A minibinder for an Advenella esterase

This site on an esterase from Advenella consists largely of beta strands and their adjoining loops, with hydrophobic side chains interspersed among charged and polar ones. A binder must cover the greasy patches while giving new partners to the polar groups it shields from water. Ours has 72 residues and two helices. Every structure and every change in binding described here comes from computation, not experiment.

Target sequence: MTDQTLPEHYRPLNRFSSFSDLTGPFYEKVVDGRHIGIGIRVEESHLNKVGVAHGGLIMTVADNAFGDAILNANEEPVSFVTMSLTCEFMSAVHAGDWLEATVDIQRKGKRVVFANCDLRVGDKKVAFATALFSMINTTKA

Starting binder: MSEFKYSKEALKLLIKRFKQNYKSYIELIEQGVKEDDDDDEESAKKTDIVIQKMKQRFEENLKLLEKKLKNQ

Backbone model:
Amino acid sequence: MTDQTLPEHYRPLNRFSSFSDLTGPFYEKVVDGRHIGIGIRVEESHLNKVGVAHGGLIMTVADNAFGDAILNANEEPVSFVTMSLTCEFMSAVHAGDWLEATVDIQRKGKRVVFANCDLRVGDKKVAFATALFSMINTTKA
Amino acid sequence: MSEFKYSKEALKLLIKRFKQNYKSYIELIEQGVKEDDDDDEESAKKTDIVIQKMKQRFEENLKLLEKKLKNQ
């Protein structure tokens, strides 16, 4: 097993904060220049006391996926903050799993972005999330 | 021991919460459309498409939750 093997079309995600460095490494999936989602290899440092991926880690993956999707949906740099994030946890995620997140932006409003995120291990939807983001200074050129 | 299971009672509460959150979310999108003055004909059509897609996603996720309830 090589620790350098990534699933097809994934590359390091370098757009996030020192918090992402602390919880990562994160990867983005890009196909034909189009952003598809983000992924992470779940490791021992990501587990809770029960031995499955911490719910906070899963929510961090979702939040990073939302942020990446919003950045890629705008031609110019934008600033935004998470207002609300709700996550339903369906199935455990284990060390060694490749956790993927895909985002659907449902409304890109002037002040608020509405989006959903599906989280999967393989073809299994392990969690799903809904979020609101507040745009900051997007009305000024 | 790869998977925990919610009790039947907890799943019922989660499903109720999930349904309430969906209704609230739709209302918030509609509020945002109104507050942004995005209620012209073209924007209304775009919003309708989004809401139909969201309904489909909601129903898919609800089925997953209901399946977990039946597999109690």

Residues numbered above 72 belong to the target, and lower numbers to the binder unless marked otherwise. Each mutant is built on the current lead, initially the starting binder.

Mutant 1. E3A, Y6D and G32A alter a salt bridge to target K124, a hydrogen bond to the F89 backbone, and a backbone hydrogen bond to R107, respectively. Predicted binding comes out much weaker than for the current lead. A32 rests against F114, but A3 and D6 make no lasting contact, and Y25 and D36 lose hydrogen bonds. Detaching the N-terminal loop probably contributes.

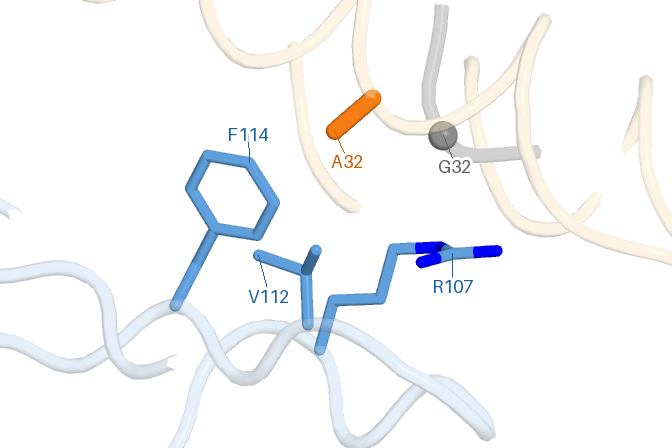
G32A near R107, V112 and F114, with the old side chain gray, the new one orange and target residues blue. Only one of the repeated predictions is pictured each time, with dashes for its possible hydrogen bonds; only those that persist from model to model count as bonds in the text.

Mutant 2. E3D shortens the acid paired with target K124, and V50F enlarges a side chain lying against Q106. If both are introduced, binding is expected to weaken sharply. D3 only grazes K124, F50 still meets Q106, and D36 and K68 each lose a contact. These modest changes do not readily explain so large a drop.

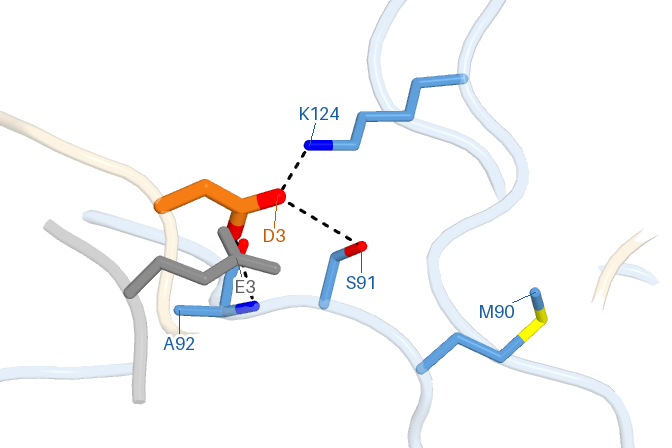
E3D with target M90, S91, A92 and K124.

Mutant 3. Next come Y25Q and V50M. In the first helix, Y25 lies against target Q106, F114, T130 and L132 and hydrogen-bonds to Q106 and the A115 backbone; V50 touches Q106. Following these substitutions, the modelled complex is far less stable. M50 adds R107 to its contacts, but Q25 retains only F114. Glutamine is probably too short to reach the strand backbone.

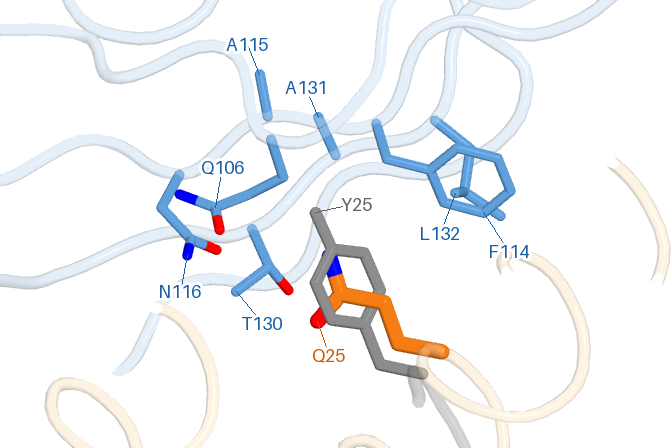
Y25Q with target Q106, F114, A115, T130 and L132.

Mutant 4. This combines D38E, R57Y and K68F. D38 pairs with target R107; R57 touches N116, bonds to the C117 backbone and pairs with D118; K68 lies on M90 and bonds to its backbone. Predicted affinity falls far behind the current lead's. Y57 keeps its predecessor's partners, but E38 disengages and F68 cannot hydrogen-bond. The first helix also loses hydrogen bonds, so the cost may be spread widely.

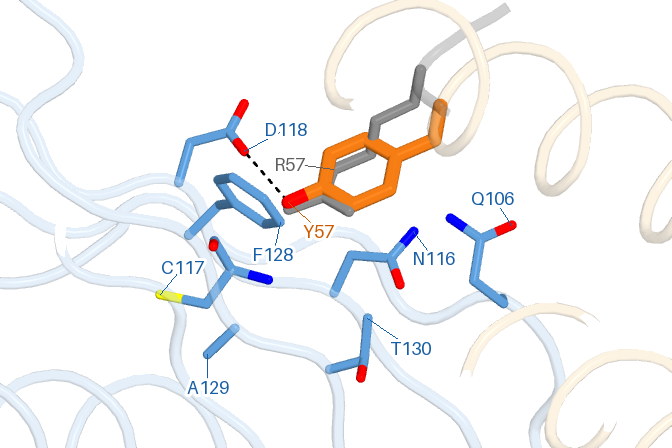
R57Y with target N116, C117, D118 and F128.

Mutant 5. E3D and K53H change the salt-bridge partners of target K124 and D104, while F4Y alters a ring with no persistent contact. With these, computed binding comes out stronger, and this becomes the current lead. H53 scarcely reaches D104, but D3 holds K124 and adds a bond to the A92 backbone, while Y4 settles against A92 and target V52. Better anchoring of the N-terminal loop is a plausible reason.

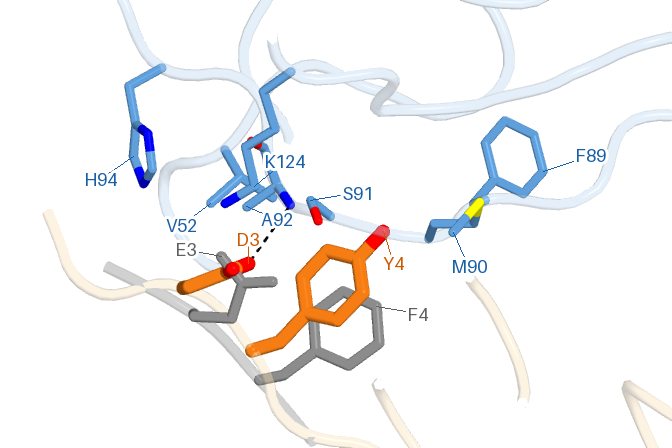
E3D and F4Y with target V52, A92 and K124.

Mutant 6. G32S and V33A lie in the first helix, where G32 now only brushes target R107 and V33 rests on it. If both are introduced, binding is predicted to improve, and they are carried forward. A33 largely withdraws, while S32 hydrogen-bonds to R107 and contacts F114, as does L28. A small hydroxyl side chain seems suited to this spot between a charge and a ring, although the two substitutions cannot be separated.

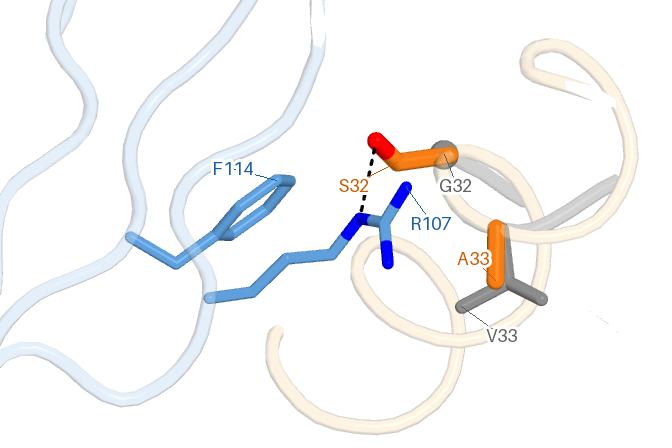
G32S and V33A with target R107 and F114.

Mutant 7. Here we have N21H, S32T and R57S. N21 grazes target T86 and E88, S32 engages R107 and F114, and R57 touches N116 and pairs with D104 and D118. The resulting complex is predicted to be less stable. H21 gains a hydrogen bond to T130 and T32 keeps both partners, but S57 hardly reaches N116. Lost reach at position 57 likely outweighs the gain.

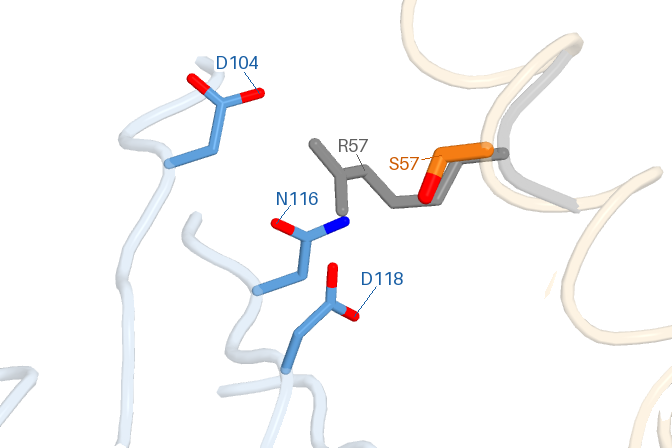
R57S with target D104, N116 and D118.

Mutant 8. Y25P replaces the tyrosine spanning target Q106, F114, A115, T130 and L132, and N61Y replaces a residue bonded to K125 and resting on F128. Computed affinity comes out far behind. Y61 keeps F128 and finds N116 and D118, but P25 merely skims F114. As in mutant 3, emptying this patch is the likely cost, and proline may also distort the helix.

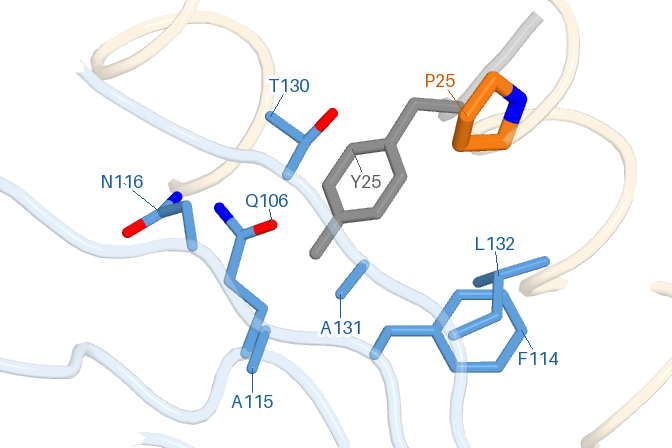
Y25P with target Q106, F114, A115, T130 and L132.

Mutant 9. The substitutions are A33N, D36E and R57L. A33 grazes target R107, D36 pairs with R107 and R111 and makes two hydrogen bonds with K110, and R57 engages D104, N116 and D118. With these, predicted binding is much weaker. N33 bonds to R107, but D38 loses it. E36 gives up R111 and one K110 bond, and L57 touches only F128. Disrupted polar contacts in both helices probably add up.

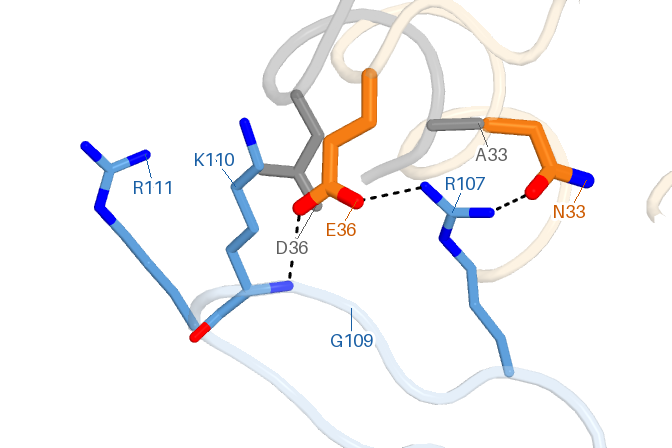
D36E and A33N with target R107, G109, K110 and R111.

Mutant 10. S32L replaces the serine bonded to target R107, and R57E reverses the charge facing D104 and D118. If they are introduced, binding is expected to weaken greatly. L32 keeps only F114, and D36 lets go of K110. E57 bonds to N116 but sits near D104, so repulsion may compound the lost hydrogen bonds.

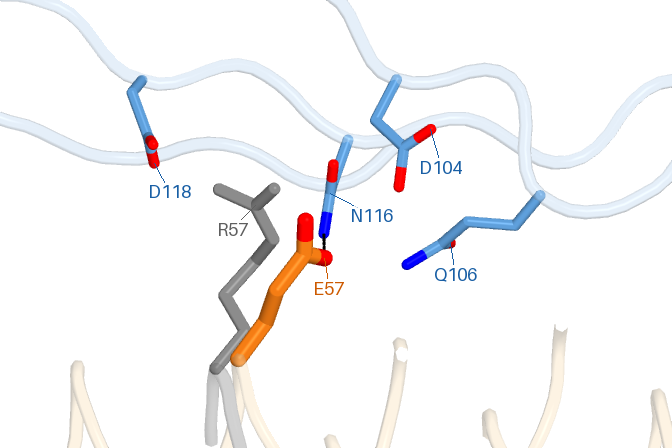
R57E with target D104, Q106, N116 and D118.

Mutant 11. M1S, L14M and F18V change residues that respectively touch target G51 and H94, graze E88, and lie on E88 and F128. Following them, the modelled complex is more stable, and this becomes the current lead. S1 keeps H94, M14 remains marginal and V18 keeps both partners. Y4 gains F89 and M90, and R17 pairs with E88. Smaller side chains may let their neighbours settle closer, but no single substitution can be credited.

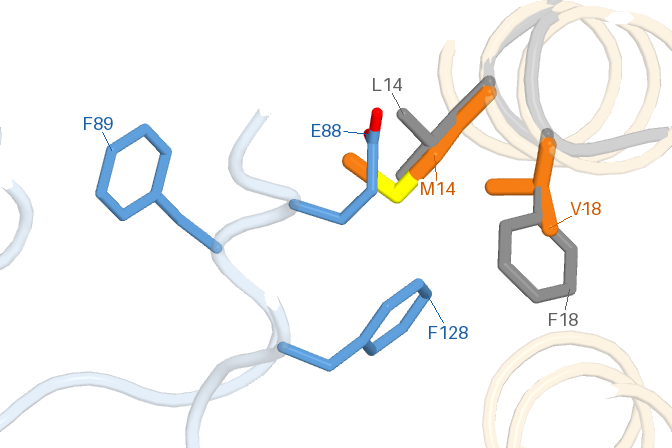
F18V and L14M with target E88, F89 and F128.

Mutant 12. M14E changes a residue brushing target E88 and F89, and D36E lengthens the acid holding R107 and K110. Predicted affinity ends up far behind the current lead's. E14 puts an acid near E88, and E36 keeps R107 but again loses one K110 hydrogen bond. S2 and D3 also lose bonds to H94 and A92. Repulsion and a poorer fit to the K110 loop could both contribute.

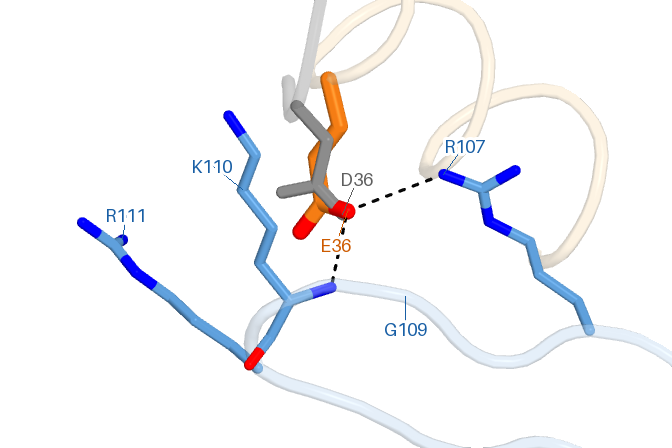
D36E with target R107, G109, K110 and R111.

Mutant 13. D3I and N61F replace residues that hydrogen-bond to the target's A92 backbone and K125, with N61 also touching F128. With both, computed binding comes out weaker. I3 lies against target V50 and V52, and F61 against E88, M90 and F128. The added packing apparently fails to repay the lost polar contacts, which include R17's salt bridge to E88.

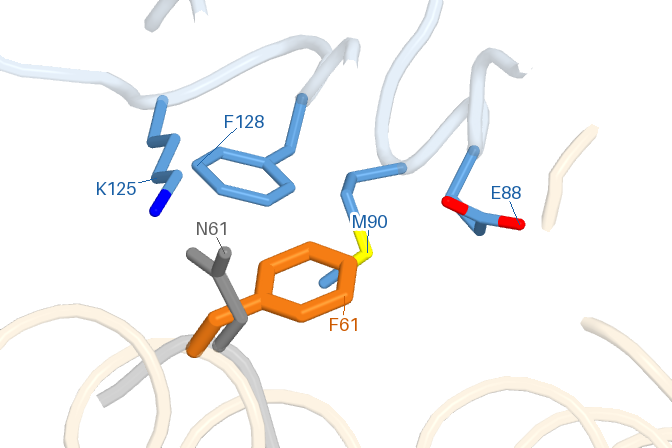
N61F with target E88, M90, K125 and F128.

Mutant 14. Y25R replaces the tyrosine bonded to target Q106 and A115 and lying on F114, T130 and L132; I29V trims another F114 contact. If both are introduced, binding is expected to stay about the same, so the current lead stands. V29 keeps F114. R25 preserves both hydrogen bonds and the T130 contact, and adds a bond to the A131 backbone. Its reach and hydrogen-bond donors may compensate for the missing ring.

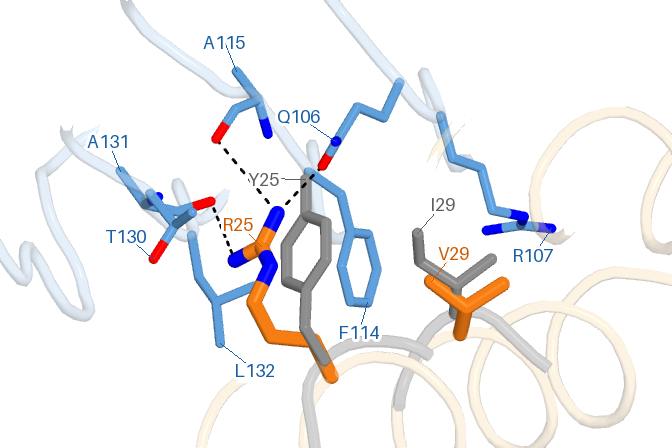
Y25R and I29V with target Q106, F114, A115, T130 and A131.

Mutant 15. Y25R, at that same tyrosine, joins D38E and V50I, whose original residues contact target R107 and Q106. The modelled complex is about equally stable, and none is kept. R25 bonds to Q106, A115 and A131, E38 retains the salt bridge, and I50 stays on Q106. Conserved partners probably explain the tie, and D38E evidently need not be costly, despite mutant 4.

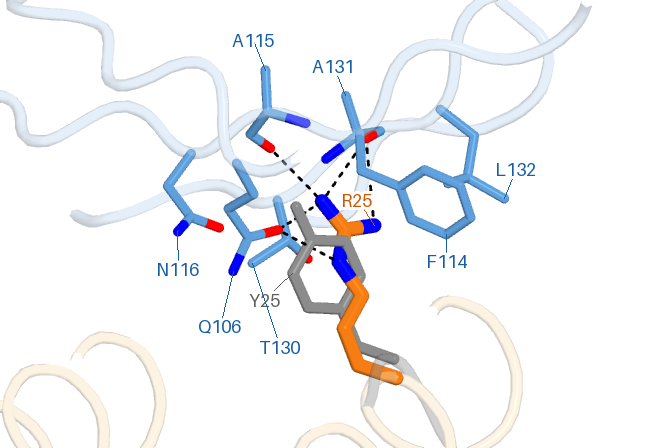
Y25R with target Q106, F114, A115 and A131.

Mutant 16. Y25R is combined with H53K and R57Y. Y25 holds its usual patch, H53 has no lasting contact, and R57 engages target N116, D118 and the C117 and A129 backbones. Predicted affinity comes out roughly even, leaving the current lead unchanged. R25 again bonds to A115 and A131, K53 stays free, and Y57 hydrogen-bonds to C117 and D118. Reach and hydrogen bonding thus seem to matter more than positive charge at position 57.

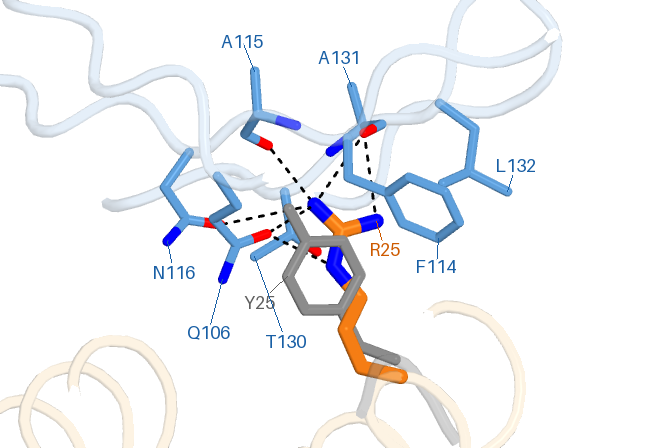
Y25R with target F114, A115, N116, T130 and A131.

The best design overall is mutant 11, which carries M1S, E3D, F4Y, L14M, F18V, G32S, V33A and K53H. It has a confidently modelled interface and is predicted to bind far more strongly than the starting binder.

Final binder: SSDYKYSKEALKLMIKRVKQNYKSYIELIEQSAKEDDDDDEESAKKTDIVIQHMKQRFEENLKLLEKKLKNQ

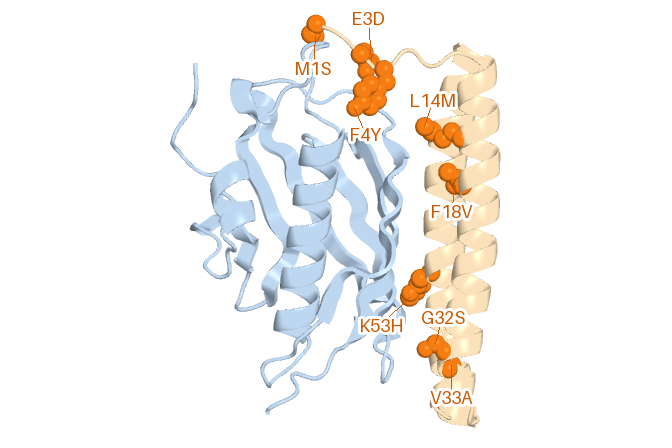
The final complex, with the target pale blue, the binder pale orange and side chains that differ from the start as orange spheres.

For this target, the predictions favor long hydrogen-bond donors at binder positions 25 and 57, reaching the backbone at A115 and C117. Tyrosine or arginine can serve at either. They also favor a small polar residue at 32 and aspartate at 36 for the target's R107 and K110, supported by an acid at 38. At the N-terminus, the favored design anchors D3, Y4 and Y6 along target F89 to A92. It covers F114 with L28 and I29, F128 with V18 and N61, and M90 with L64, L65 and K68.

The predictions argue against glutamine or proline at 25, short, nonpolar or acidic residues at 57, glutamate at 36, and trading the hydrogen bonds at 3, 32 or 61 for hydrophobic bulk. Because every mutant combines substitutions, these preferences remain inferences.